Designing a nanobody against a glutathione-specific gamma-glutamylcyclotransferase

This site on the glutathione-specific gamma-glutamylcyclotransferase of Hwanghaeella grinnelliae posed two chemical problems at once. The target's L62, V66, W70, W97 and F99 offered greasy surface on helix and strand, while its neighboring N80, D102, H105 and exposed backbone offered polar groups that would need partners if buried. All structures and binding effects described here were computed, and none is an experimental finding.

Target sequence: MWDPGFHHLEAAMVRLQGWHRSFCVLSHGYRGTVECPGLVLGLDEGGECAGMAYRVCGRTQLEEAVEYLWVREMVTGIYNPTQLPAYIDDGRTVRCWAFVVDRAHRQYMGHLSQETRASMIAEACGTRGPNRIYLENTVARLQQLGVDDESLTAMLEKVCAASGVSEG

Starting nanobody sequence: DVQLVESGGGVVQPGGSLRLSCVASGYISSIYLMGWYRQAPGKEREKVAHIYFGGTTSYADSAKGRFTISRDESKNTVYLQMNSLRPEDTAAYYCRAFTMARFSEYWGQGTLVTVSS

Computed backbone of the complex, before any changes:
Amino acid sequence: MWDPGFHHLEAAMVRLQGWHRSFCVLSHGYRGTVECPGLVLGLDEGGECAGMAYRVCGRTQLEEAVEYLWVREMVTGIYNPTQLPAYIDDGRTVRCWAFVVDRAHRQYMGHLSQETRASMIAEACGTRGPNRIYLENTVARLQQLGVDDESLTAMLEKVCAASGVSEG
Amino acid sequence: DVQLVESGGGVVQPGGSLRLSCVASGYISSIYLMGWYRQAPGKEREKVAHIYFGGTTSYADSAKGRFTISRDESKNTVYLQMNSLRPEDTAAYYCRAFTMARFSEYWGQGTLVTVSS
Repeated sequence: MWDPGFHHLEAAMVRLQGWHRSFCVLSHGYRGTVECPGLVLGLDEGGECAGMAYRVCGRTQLEEAVEYLWVREMVTGIYNPTQLPAYIDDGRTVRCWAFVVDRAHRQYMGHLSQETRASMIAEACGTRGPNRIYLENTVARLQQLGVDDESLTAMLEKVCAASGVSEG
Repeated sequence: DVQLVESGGGVVQPGGSLRLSCVASGYISSIYLMGWYRQAPGKEREKVAHIYFGGTTSYADSAKGRFTISRDESKNTVYLQMNSLRPEDTAAYYCRAFTMARFSEYWGQGTLVTVSS
């Protein structure tokens, strides 16, 4: 949700400064097990990222958007809803709600080295499939939106190296 | 649409204890989290503790081991048990709630805690 100067449902590409995408949230169900846990996406402090901001008008549209988000991707208990400035290419700044990681939560794993995370992602598999495939799909989805996320792409390269998969 | 009312603040000596309460009312059916924040004079408001939907908790480093957040769902109340209080815990303490149904945060008016000898 951003500045009320937008009265229509719309989407805009924005930049968040001071926050980056990271596989920094422990998963022991969908993308890993208790014995072999994986990692899933969070928005963590540092750097920057580009993404889509969606504006929702009215209570009914808000309720529909909330239901969609809740069903699809909400991981209860680690994300802190935070209003952040988001910068649009035309020079406008809007305020958006973002679910950023709560670094004090026990499932936060941003302290792990990139090499350790890569090994976990390369090995873990949960009820929704291999952790590596989740990372691959996340990168691919961002690319379809025109976003080349350097942080996630670098992690994918490390994961491929850790799993012995090479792009020759 | 959500009202938050804090209580339980007061003056205590160092080493003492207080229990803060925050009663939520109004449109509370989709509370995602409730939490406690504090603001000392001349400082920015800072997180003290969160309790999330499903019951998981997190604490600022300054609160770990001394403060406990808990929830009584039958009364729509969140508590902050503060033990081993120090002068640096002196602040106005604010209750925060975030609801998914309104996609919005709500704040109480605050309750003052003073720790002094």

Residues are numbered sequentially along each chain, without an antibody numbering scheme. The nanobody began with CDR3 over the greasy surface, CDR2 against the polar loops and CDR1 beside the target's P81. Each design was built from the current lead and compared with it.

The first design made two mutations, T to S at position 56 and F to M at position 103: a probable improvement. In CDR2, T56 had only grazed the target, whereas S56 hydrogen-bonded to the target's G77 backbone and H105. In CDR3, M103 kept the phenylalanine's contacts with the target's L62, W97 and F99, reached V66, and added a backbone hydrogen bond to W97. A smaller hydroxyl side chain and a more flexible hydrophobe may each have settled closer, though their contributions were not separated. This became the current lead.

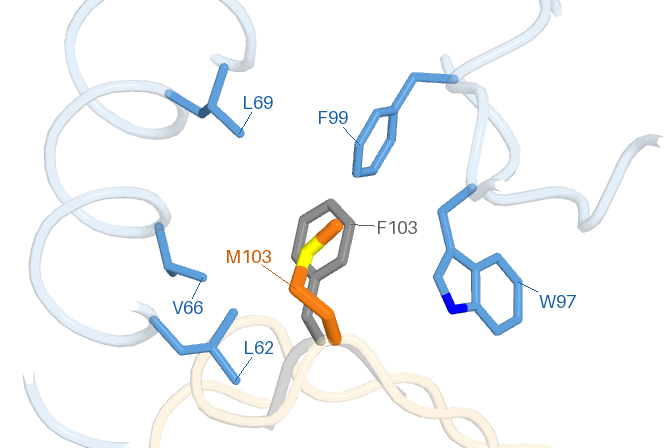
F to M at position 103 is shown with target L62, V66, L69, W97 and F99, with the old side chain gray, the new one orange and the target's residues blue. Each close-up shows one of several predicted models, with close polar atoms joined by dashes; the text goes by what most predictions agree on, which may be fewer bonds.

With F to S at position 53 and M to L at position 100 installed, the binder was predicted to be about equivalent. In CDR2, F53 had only brushed the target's V75 and G77, and serine made no lasting contact. In CDR3, L100 still lay against the target's W70 and F99 but lost methionine's contact with V66. Leucine apparently supplied enough nonpolar surface. The current lead was kept.

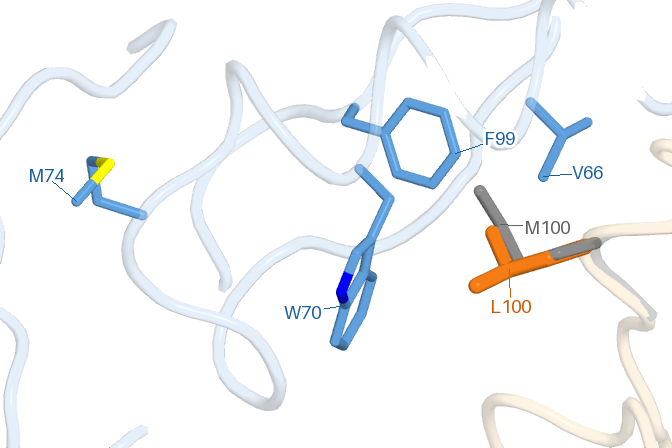
M to L at position 100 is shown with target V66, W70, M74 and F99.

S to G at position 30 and M to L at position 100, when placed in the current lead, left predicted binding about where it was. Neither residue at CDR1 position 30 engaged the target steadily, and L100 again touched the target's W70 and F99 without V66. The repeat suggested that this V66 contact was dispensable. Neither mutation was adopted.

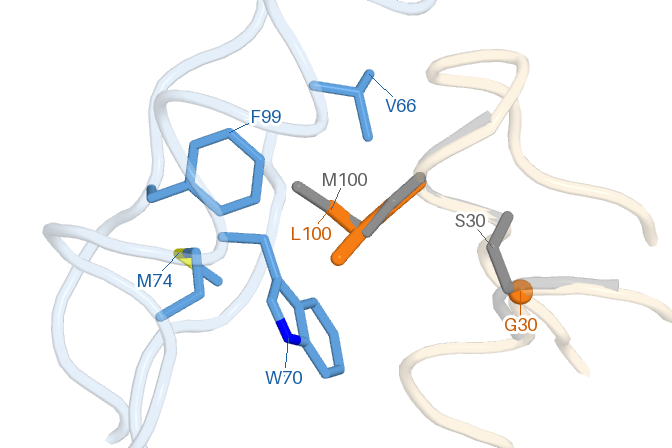
M to L at position 100, paired with S to G at position 30, is shown with target V66, W70, M74 and F99.

Next came Y to I at position 32 and S to T at position 58: probably a severe impairment. In CDR1, Y32 had rested on the target's M74, Y79 and P81 and hydrogen-bonded to the Y79 backbone. In CDR2, S58 had hydrogen-bonded to the target's D102 beside A104 and H105. The variant could not be placed reliably, so any explanation rests on the old contacts. Isoleucine lacks tyrosine's ring and hydroxyl, and threonine's extra methyl may have crowded the loop.

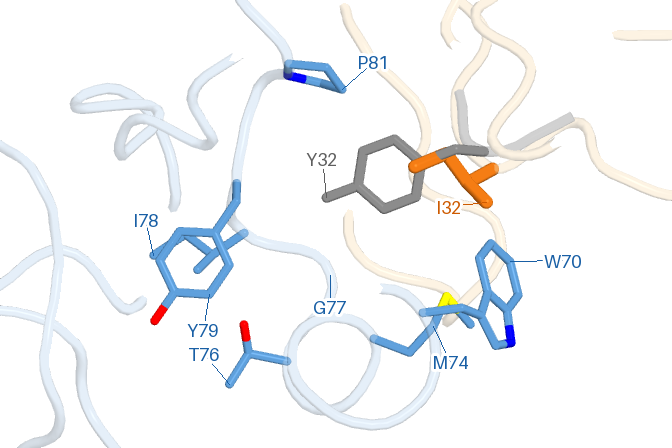
Y to I at position 32 is shown with target W70, M74, T76, G77, I78, Y79 and P81.

With Y to D at position 59 and R to Y at position 96, the model predicted a far inferior binder. CDR2 position 59 only skimmed the target's A104 before and after. In CDR3, R96 had hydrogen-bonded to the target's N80 and P81 backbone, while Y96 found no steady partner. The binder's H50 and Y52 gained hydrogen bonds to N80, but H50 lost its packing there, S58 lost the target's A104, and M103 lost its L62. Removing arginine's long, hydrogen-donating side chain seemed the likelier cause, though it was not tested alone.

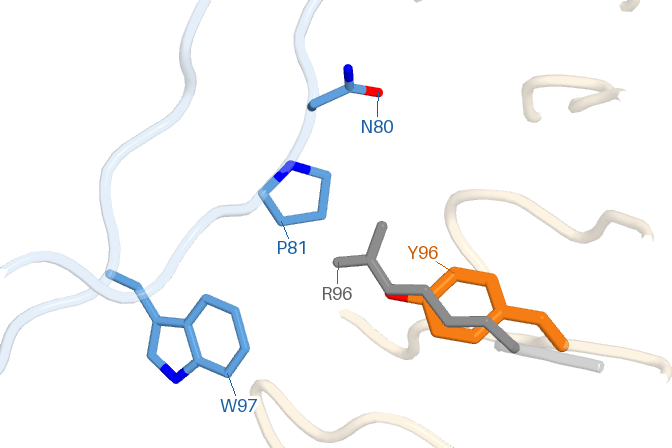
R to Y at position 96 is shown with target N80, P81 and W97.

Y to H at position 52 and Y to W at position 59 shifted predicted binding sharply for the worse. In CDR2, Y52 had lain against the target's G77, I78 and H105 while hydrogen-bonding to D102. No dependable binding arrangement emerged for the variant. Histidine may have been too short to do both jobs, although the bulkier ring at the marginal position 59 could also have interfered.

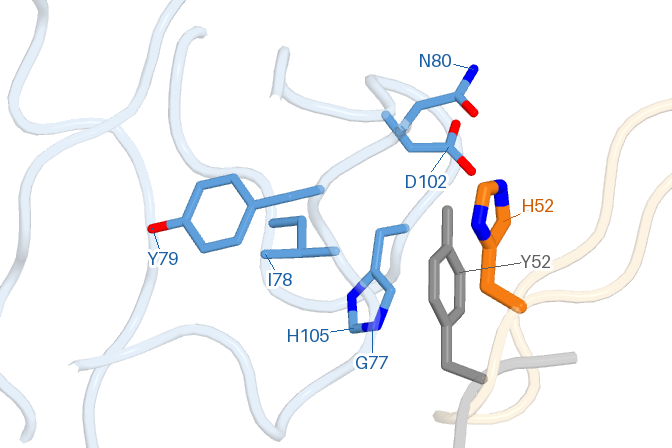
Y to H at position 52 is shown with target G77, I78, Y79, N80, D102 and H105.

The following design carried S to G at position 58 and F to A at position 98: a probable large impairment. Glycine removed the hydroxyl that had bonded to the target's D102. Alanine removed a CDR3 ring that had nestled against the target's P81, W97 and F99. The new complex was uncertain, but losing either the polar bond or the buried nonpolar surface could have been costly.

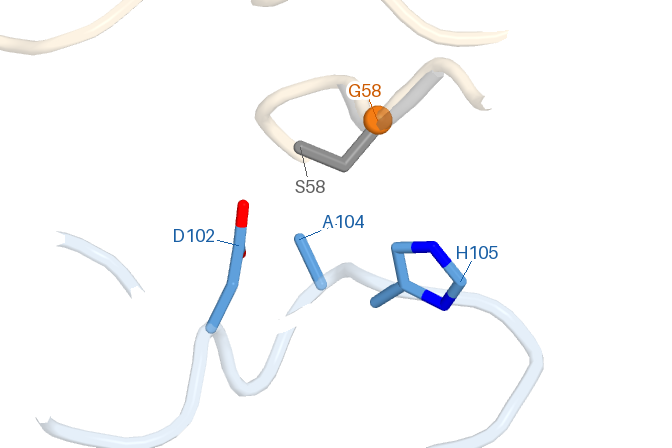
S to G at position 58 is shown with target D102, A104 and H105, with the variant laid onto the earlier design's pose.

With M to I at position 100 and A to L at position 101, the binder was expected to prove much inferior. M100 had covered the target's V66, W70 and F99, while its CDR3 neighbor A101 lightly touched the target's L62, E63 and V66. The model could not settle on a complex. Since leucine had been tolerated at 100, methionine itself was not required. Isoleucine's branching near the backbone, or extra bulk at 101 against the helix, may have spoiled the fit.

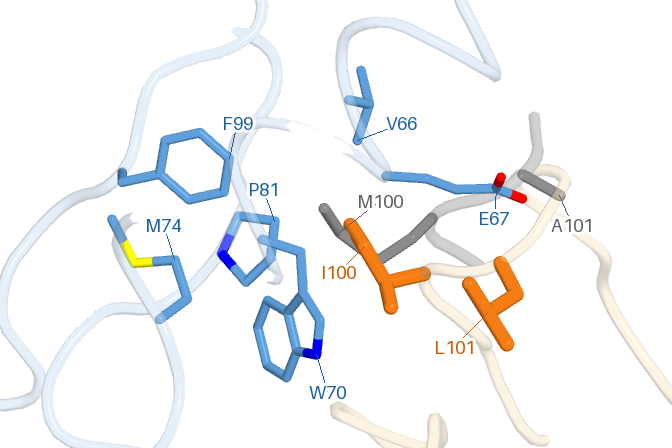
M to I at position 100 and A to L at position 101 are shown with target V66, E67, W70, M74, P81 and F99.

S to R at position 58 and F to W at position 98, placed in the current lead, moved predicted binding strongly in the unfavorable direction. No trustworthy placement was found. Arginine could in principle pair with the target's D102, but it is much longer than the serine that already reached it. Tryptophan likewise may have overfilled the space by the target's P81, W97 and F99.

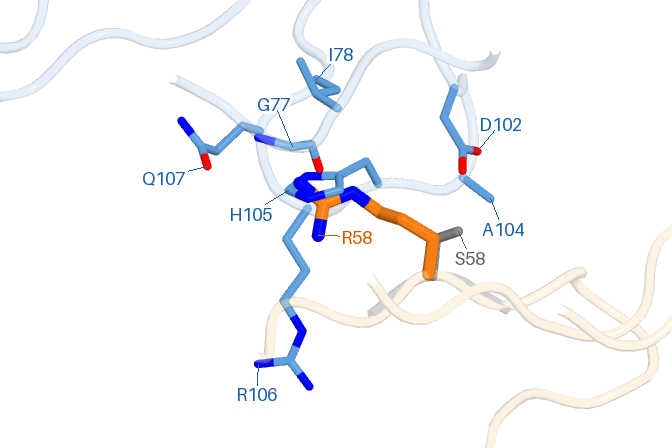
S to R at position 58 is shown with target G77, I78, D102, A104, H105, R106 and Q107, with the variant laid onto the earlier design's pose.

Another design combined Y to H at position 52 with F to Y at position 98: probably a major impairment. Its position on the target was unresolved. Histidine again replaced the tyrosine that reached the target's D102, and Y98 added a hydroxyl to a ring that had faced nonpolar neighbors. Because H52 had already appeared in a poorly predicted design, this said little about Y98 itself.

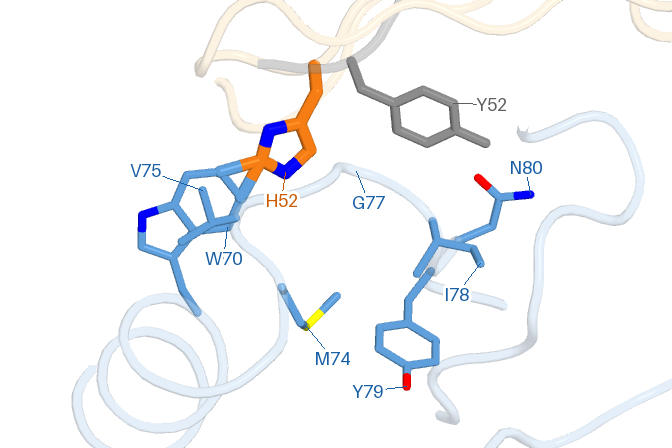
Y to H at position 52 is shown with target W70, M74, V75, G77, I78, Y79 and N80.

With F to L at position 98 and R to A at position 102 installed, the prediction was for a far weaker binder. The binder's R102, in CDR3, had sat near the target's R59, so alanine might have relieved repulsion between like charges. Yet the variant yielded no credible complex. Leucine may have matched the target's P81, W97 and F99 less well than a flat ring, or the arginine may have mattered more than its contacts suggested.

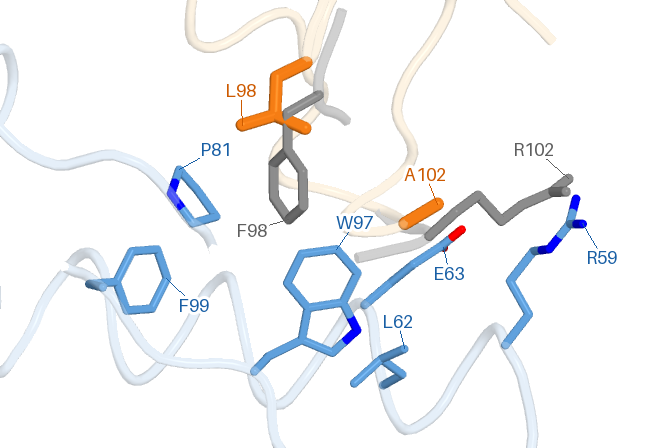
F to L at position 98 and R to A at position 102 are shown with target R59, L62, E63, P81, W97 and F99.

S to N at position 58 and E to I at position 105 shifted computed binding very unfavorably. The binder's S58 had bonded to the target's D102, and its E105, in CDR3, had leaned on the target's W97. The variant's contacts could not be established. Asparagine can donate hydrogen bonds, but perhaps not with serine's compact geometry, and isoleucine changed both shape and charge beside W97.

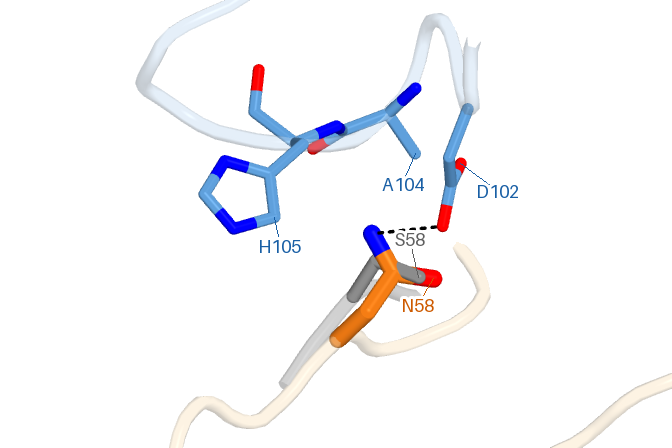
S to N at position 58 is shown with target D102, A104 and H105.

Then came G to D at position 54 and T to S at position 99: a probable improvement. In CDR2, G54 had made no steady contact, whereas D54 hydrogen-bonded to the target's G77 backbone. CDR3 position 99 had no stable partner before or after. The new bond was the plausible source of the gain, since a carboxylate suits an exposed backbone NH, but S99 could have helped by shaping its loop. Both mutations were carried forward in the new current lead.

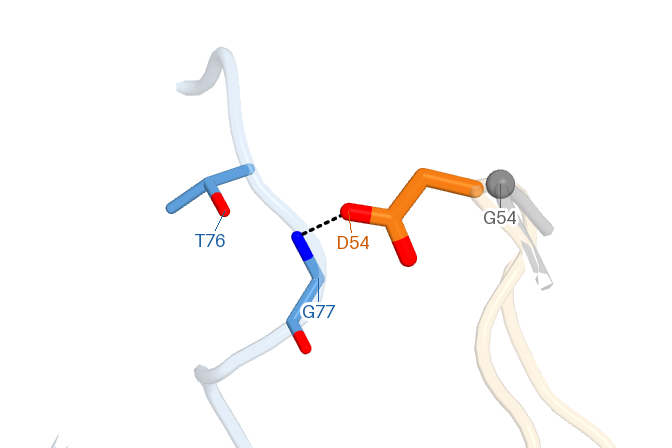
G to D at position 54 is shown with target T76 and G77.

With L to A at position 33 and Y to N at position 52, the binder was modelled as greatly inferior. In CDR1, L33 had pressed against the target's P81, while Y52 had spanned the target's G77, I78, D102 and H105. The model gave no reliable arrangement. Both replacements were smaller, and asparagine, like histidine, probably lacked the reach to cover that loop and bond to D102.

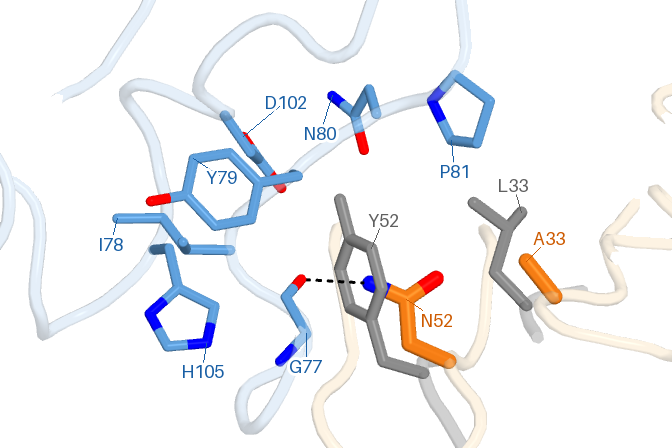
Y to N at position 52 and L to A at position 33 are shown with target G77, I78, Y79, N80, P81, D102 and H105.

Y to R at position 59 and R to Y at position 102, when placed in the current lead, shifted predicted binding steeply downward. The binder's Y59 had scarcely met the target's A104. Its R102, though still close to the target's R59, now lay against that residue and formed a salt bridge with the target's E63. The variant could not be positioned with confidence. Tyrosine could not keep that salt bridge, while the sparse contacts at binder position 59 offered no explanation.

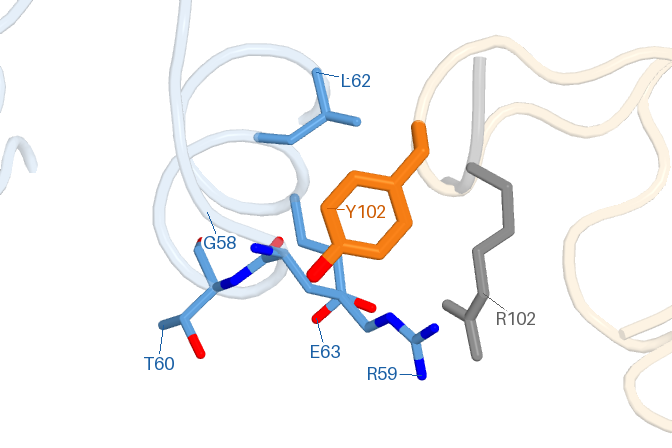
R to Y at position 102 is shown with target G58, R59, T60, L62 and E63, with the variant laid onto the earlier design's pose.

The best design overall carried G to D at position 54, T to S at positions 56 and 99, and F to M at position 103. It was predicted to bind far better than the starting nanobody, with a confidently modelled interface.

Final sequence: DVQLVESGGGVVQPGGSLRLSCVASGYISSIYLMGWYRQAPGKEREKVAHIYFDGSTSYADSAKGRFTISRDESKNTVYLQMNSLRPEDTAAYYCRAFSMARMSEYWGQGTLVTVSS

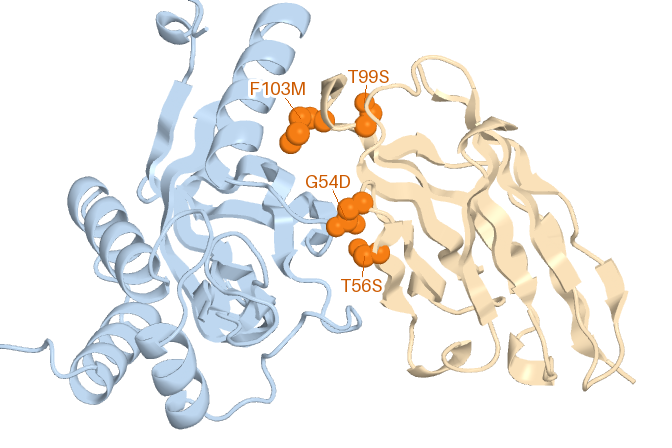
The whole final complex is shown with the target pale blue, the binder pale orange and the side chains that differ from the start as orange spheres.

On the target's greasy surface, the predictions favored nonpolar binder side chains of fitting shape: phenylalanine at 98, methionine or leucine at 100, and methionine at 103. Along the target's Y79 to P81 stretch, they favored keeping the binder's Y32 and R96 for hydrogen bonds and L33 for packing. At the polar loops, they favored the long Y52 and compact S58 bonding to the target's D102, alongside a salt bridge from framework K47, with the short, polar D54 and S56 meeting the target's G77 backbone.

The predictions argued against shortening the binder's Y52, resizing S58 or F98, replacing R96, combining branching at 100 with bulk at 101, or discarding R102 merely because a like charge lay nearby. Since every design changed two residues, these preferences remained inferences about individual positions.